# Varying a minibinder against shikimate kinase

The target is shikimate kinase from Eubacteriales.

Target sequence: MIESRKNIVLIGMPGSGKTTVGKILSERLGYTFIDTDHIISELTGKTPRRLVEEDGLEYFMKIQDEAVLSINDNTCIISTGGGLVHSEISMNYLKSIGFIIYLNTKYDIIRERMDASRKLVRTAGTLLELYNSRVPLYQKYADAAIDCDSADPDAVSGTILGIISSK

Starting binder: MDAEIRALLARGREFLEEHPEFRPLFQKEFDKLQREYEAGLGGDPDYQHRLIVFVDYLLSAIVQAAFDANR

Predicted structure:
């Protein structure tokens, strides 16, 4: 690694603040903000939903890996979509081109954010199952984890910048 | 193990029954995973991974819809 600049990869649960934090980091570093789902859409001409409906989940997963492997810049904030953490190929590549930050928001806080949206009823149990299945994967791949429970996005972004500059 | 795979298939079926709005997106893939299990693929690591990811994507779609409902 000869260059001093490196991509920043954000992983975390839905509702953890990846997009908000990612856009703040993009502005403060002058890095391009990208979402892996957007790359999929550029490669295929289809939204991720349409790709799954027309071509199947297995094909979508292959295209998702292809999208990740196409990233060859070192000045991006990369927000990861969906179940990308299940792909060892994609996660190992991201680790090789960037610093992986896990936005660690506790289940209870994510649940409160979901309840505030007034989306019903049977989704709380679903959120807990998703949380429990994904947290070990986030912990496995993260270079650093940031406690986001009580911090605003500007404070979280500042903490990330401090970690990055001390490396 | 086979019991864990049967449990995941049962969970997928339950989620699709409880959330019929997601059947157009997921029902065909679920039916394929069920048929593959019945054809004896339940012990195959690639099958097991695909089933785990399928259930994760289904759960994620349900959760994401809850957050998108703000608009």

Every structure and binding effect described here is computed, and none has been measured.

## Mutant 1

Replacing the binder's L with W at position 59 and A with D at position 66 is expected to hurt. W59 adds contact with the target's S133, and D66 forms a salt bridge with target R134. However, the binder shifts, and its K32 loses a salt bridge to target E58. Accommodating the new side chains may cost more than they bring.

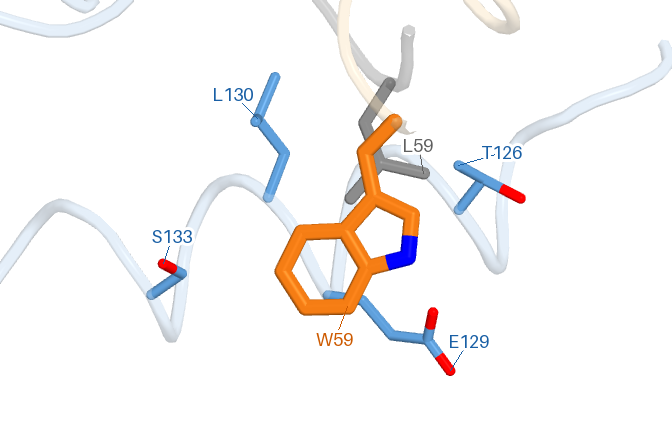
L to W at position 59 beside target T126, E129, L130 and S133, with the old side chain gray, the new one orange and target residues blue. Only one of the repeated predictions is pictured each time, with dashes for its possible hydrogen bonds; a bond that most other predictions lack is treated as absent in the text.

## Mutant 2

R to K at position 11 and E to V at position 18 leave predicted binding about level. Lysine preserves the positive charge and the salt bridge to the target's E129, while the binder's E18 had only a glancing contact to lose.

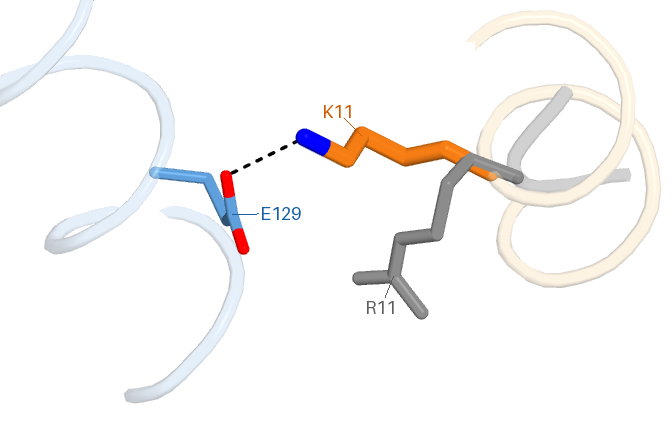
R to K at position 11, with target E129.

## Mutant 3

With R to Q at position 50 and V to M at position 53, the binder underperforms in silico. Q50 hydrogen-bonds to the target's E58, and the longer M53 reaches target G83, but binder H49 leaves target H86. Crowding or the loss of positive charge near a glutamate could be responsible.

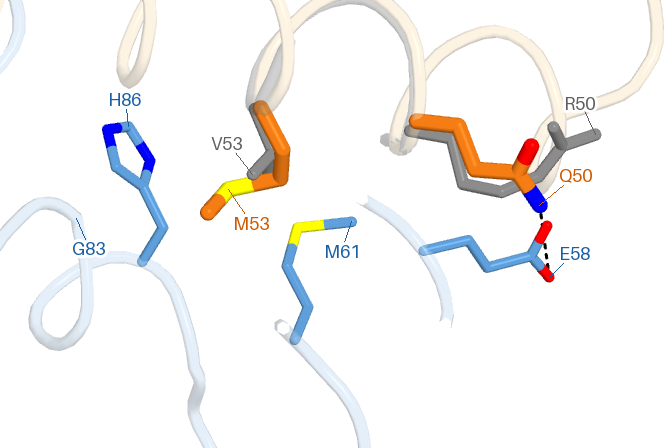
V to M at position 53 and R to Q at position 50, with target E58, M61, G83 and H86.

## Mutant 4

V to L at position 63 and Q to M at position 64 give a predicted loss. M64 settles against the target's P14, but binder residues 63 and 67 both lose hold of that proline. Leucine may fit this hydrophobic patch less neatly than the compact valine.

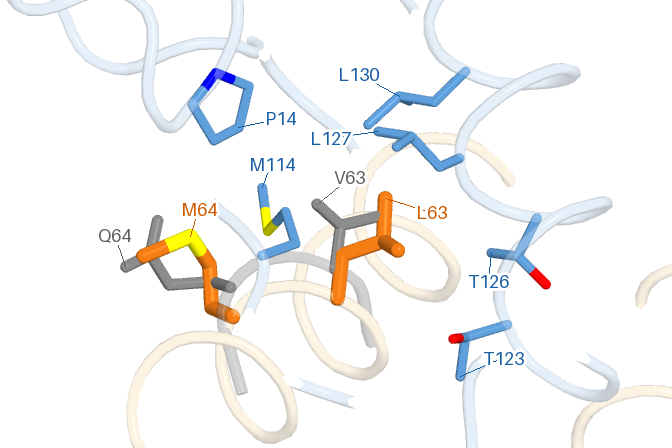
V to L at position 63 and Q to M at position 64, near target P14, T126, L127 and L130.

## Mutant 5

A design with E to R at position 29 and F to L at position 67 is expected to be a weaker binder. R29 pairs with the target's E58 as binder K32 lets go, merely swapping salt bridges. Of the broad target patch that F67 covered, the smaller leucine retains only M114.

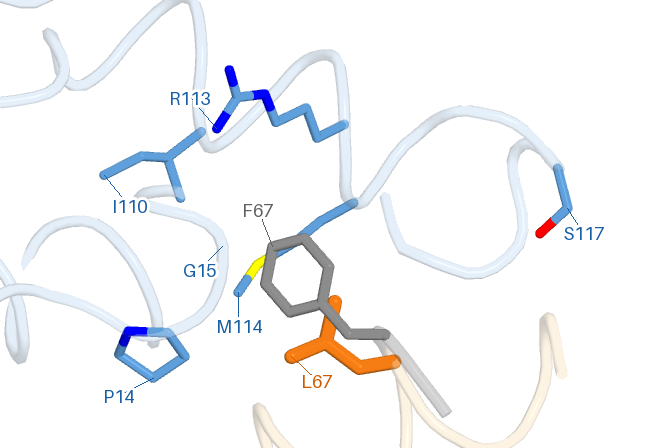
F to L at position 67, near target P14, G15, I110, R113 and M114.

## Mutant 6

For S to Y at position 60 with F to L at position 67, the predicted effect is negative. The original serine hydrogen-bonds to the target's R134. The mutant cannot be placed reliably on the target, so its contacts offer no explanation.

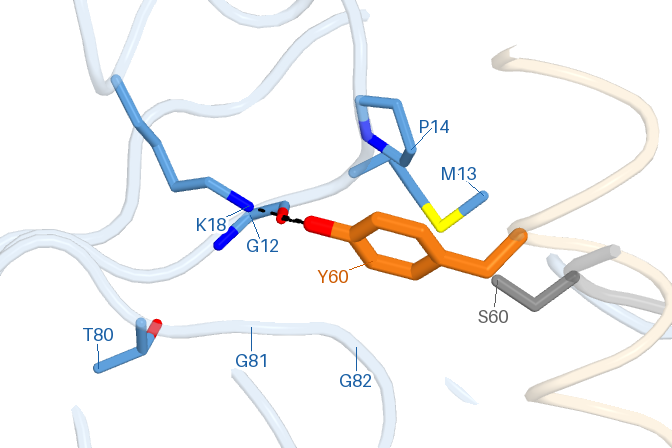
S to Y at position 60, drawn with target residues including P14, K18 and G82.

## Mutant 7

Pairing S to Y at position 60 with V to I at position 53 makes little difference in silico. Y60 trades the hydrogen bond to target R134 for contact with target P14 and G82, while I53 keeps valine's partners. A large ring can apparently fit at position 60.

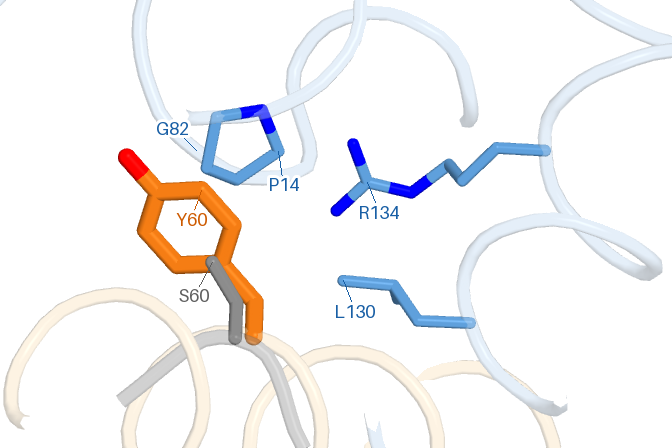
S to Y at position 60, with target P14, G82, L130 and R134.

## Mutant 8

R to V at position 11 and Y to R at position 57 are expected to hurt. Valine cannot maintain the salt bridge to the target's E129. R57 still lies against target L57 and F60 but loses tyrosine's hydrogen bond to target Q64, and its charge probably suits those oily neighbours poorly.

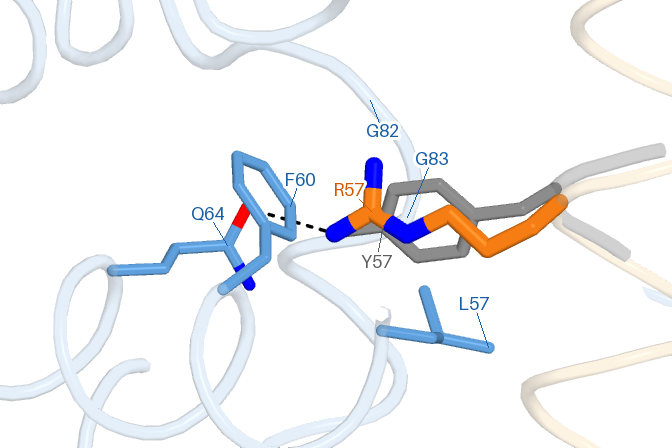
Y to R at position 57, near target L57, F60, Q64 and G83.

## Mutant 9

The predicted effect of A to S at position 65 with F to L at position 67 is neutral. S65 makes no lasting contact. L67 holds the target's P14 and M114, and binder V63 also reaches that methionine, perhaps compensating for the missing ring.

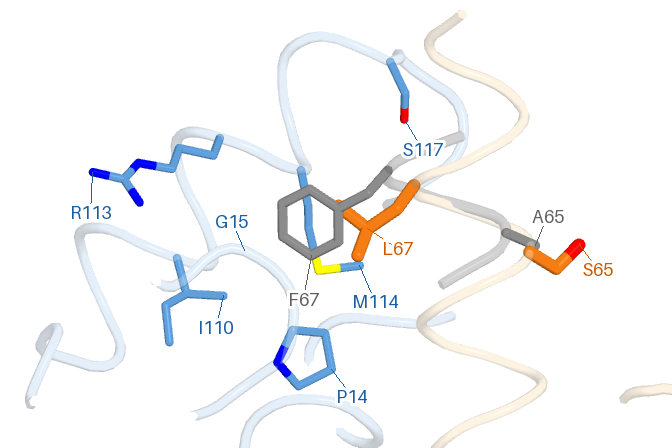
F to L at position 67 and A to S at position 65, near target P14, R113 and M114.

## Mutant 10

L to P at position 59 and V to L at position 63 bring a large predicted loss. Both original residues rest on the target's T126 and L130, whereas the mutant finds no dependable placement. Proline lacks the backbone hydrogen that a helix needs, so it likely disrupts the binder's third helix.

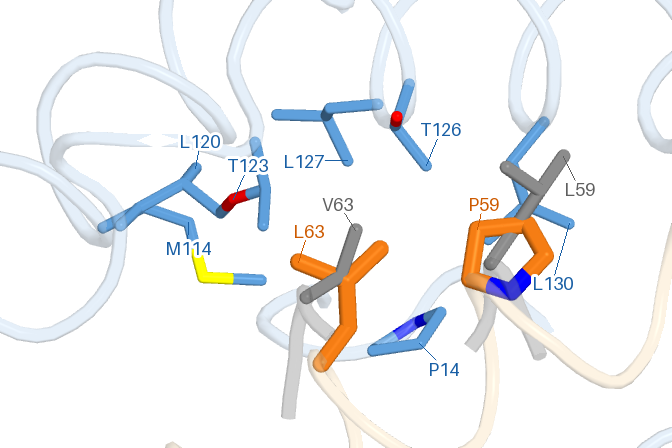
V to L at position 63 and L to P at position 59, drawn with target residues including P14, T126 and L130.

## Mutant 11

The mutant with L to E at position 41 and V to A at position 63 underperforms in silico. Binder position 41 sits in a loop off the interface. A63 meets target M114 but gives up target P14, T126, L127 and L130, suggesting that alanine is too small here.

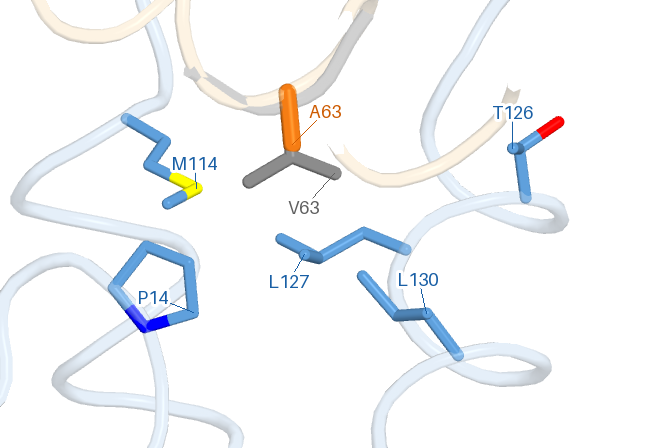
V to A at position 63, with target P14, M114, T126, L127 and L130.

## Mutant 12

H to Q at position 49 and F to E at position 67 yield no clear predicted change. E67 abandons phenylalanine's patch, and Q49 hydrogen-bonds to the backbone of target H86. The binder repositions, making new contacts between its first helix and target L130 and R134 that may offset the losses. The starting sequence is still the working design.

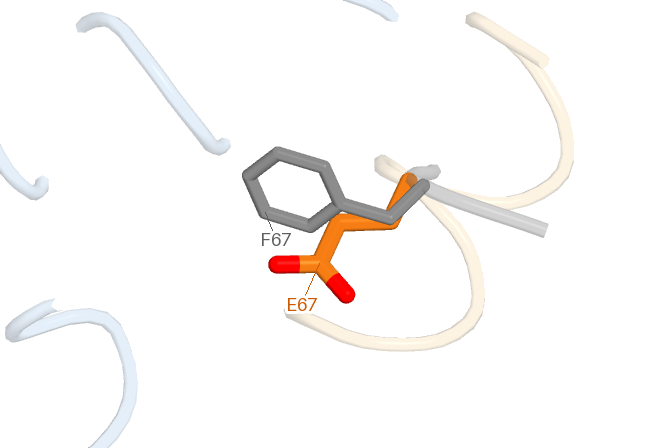
F to E at position 67, with the old binder laid onto the new pose and no target residue close enough to draw.

## Mutant 13

L to R at position 59 and S to L at position 60 bring a large predicted gain, and both enter the working design. R59 keeps leucine's contacts with the target's T126, E129 and L130 while adding a salt bridge to E129. L60 gives up serine's hydrogen bond but extends from target L130 to the loop residues P14 and G82. Charge pairing and fuller hydrophobic packing could both contribute.

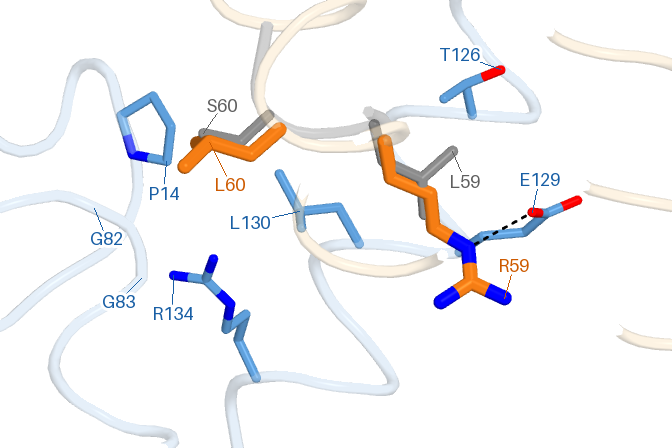
L to R at position 59 and S to L at position 60, near target P14, G82, T126, E129 and L130.

## Mutant 14

L to F at position 25 and K to I at position 32 are expected to hurt the new working design. Where L25 spanned the target's R49, V52 and E53, phenylalanine meets only E53. I32 cannot replace lysine's salt bridge to target E58, so the binder's second helix probably holds less well.

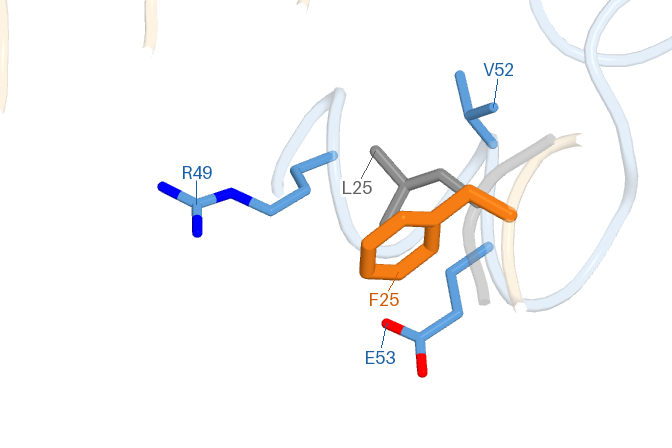
L to F at position 25, with target R49, V52 and E53.

## Mutant 15

With E to D at position 29 and F to L at position 67, the design is expected to be a stronger binder. Both replacements are kept. E29 had no steady partner in the working design, but the shorter D29 nestles against target G56 and L57 and hydrogen-bonds to the latter's backbone. L67 covers less than phenylalanine did, although binder N70 gains a hydrogen bond to the backbone of target R113. These bonds may outweigh the lost packing.

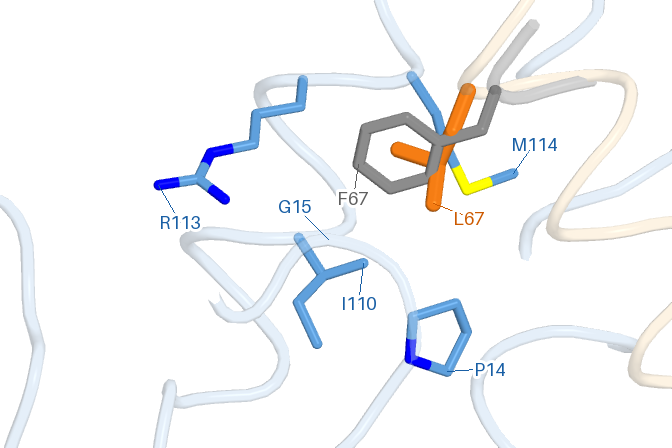
F to L at position 67, with target P14, G15, I110, R113 and M114.

## Mutant 16

D to H at position 56 and R to Y at position 59 have a negative predicted effect. The salt bridges from these positions to the target's R134 and E129 disappear. Y59 turns toward target M13 and L127, and binder L60 loses target L130. The new contacts apparently fail to repay those losses.

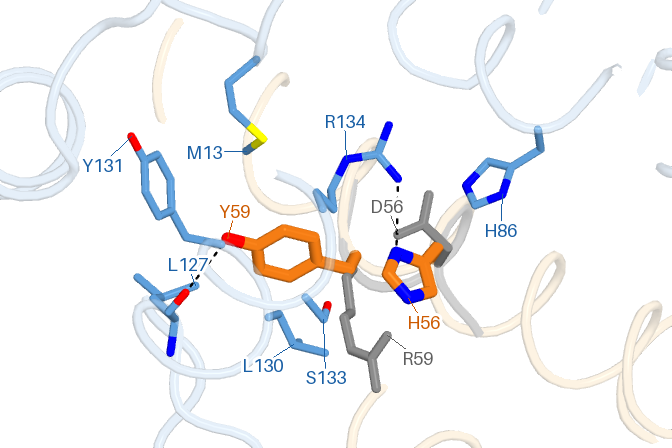
D to H at position 56 and R to Y at position 59, near target M13, H86, L127, L130 and R134.

## Mutant 17

H to F at position 19 and F to L at position 26 are expected to help, and both join the working design. The old side chains only grazed the target. Now F19, in a binder loop, lies against target R122, and L26 rests on target L57. Binder E21 also gains a salt bridge to R122, and binder K28 a hydrogen bond to the backbone of target V52. The benefit plausibly comes from this wider interface.

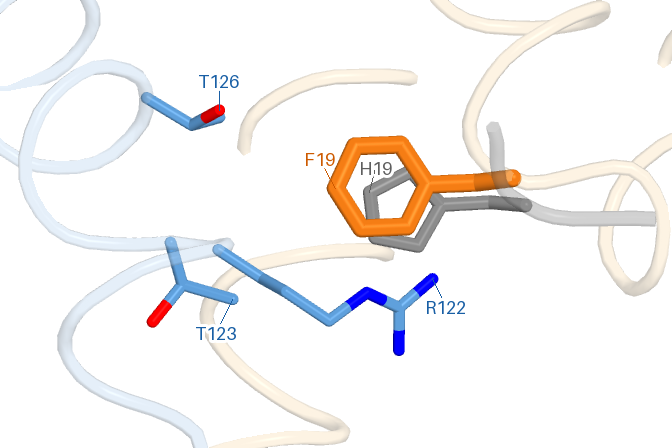
H to F at position 19, with target R122, T123 and T126.

## Mutant 18

Predicted binding holds steady after P to L at position 24 and R to M at position 59, and neither is kept. L24 leans on the target's E53. M59 retains arginine's packing without the salt bridge to target E129, which suggests that the bridge is dispensable, unless L24 compensates.

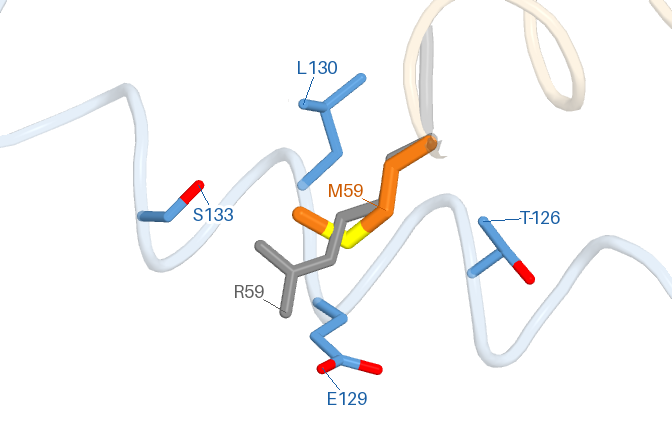
R to M at position 59, with target T126, E129, L130 and S133.

## Mutant 19

I to L at position 52 and L to F at position 60 roughly tie with the working design in silico, so it stays unchanged. Position 52 loses only a faint contact with target H86. F60 keeps leucine's partners and adds target R134, with no evident benefit.

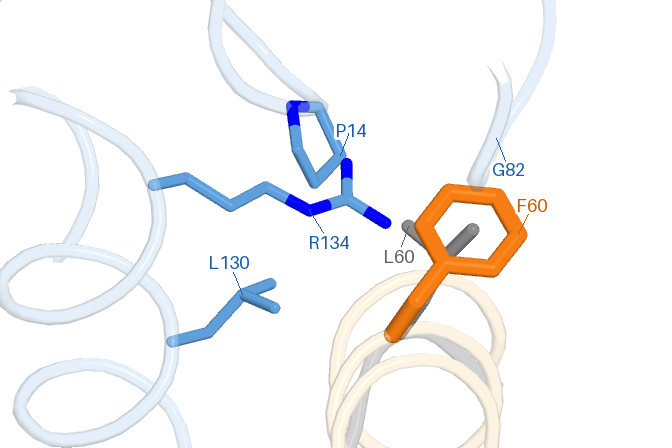
L to F at position 60, with target P14, G82, L130 and R134.

## What the predictions favor

The best design overall is mutant 17, expected to be a far stronger binder than the start. It carries F19, L26, D29, R59, L60 and L67.

Final sequence: MDAEIRALLARGREFLEEFPEFRPLLQKDFDKLQREYEAGLGGDPDYQHRLIVFVDYLRLAIVQAALDANR

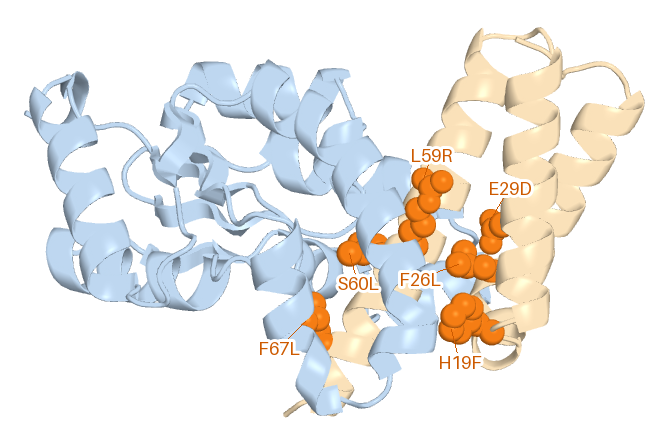
The final complex, with the target pale blue, the binder pale orange and side chains that differ from the start as orange spheres.

Because the replacements come in pairs, preferences at single positions are inferences. The binder's third helix carries most of the interface. There the predictions favor a long, flexible side chain such as arginine or methionine at 59, along target T126, E129 and L130, and leucine or phenylalanine at 60, against target P14 and G82. They also favor keeping aspartate at 56 for target R134, tyrosine at 57 for target L57 and F60, and valine at 63. Position 67 seems more forgiving, with leucine's outcome varying by context.

Elsewhere on the binder, the favored choices are leucines at 25 and 26, aspartate at 29 to reach the target's backbone, and phenylalanine at 19 beside target R122. Positive charges at 11 and 32 complement target E129 and E58.

The predictions argue against proline or aromatic rings at 59, resizing the valine at 63, putting arginine at 57, and removing the charges at 32 and 56.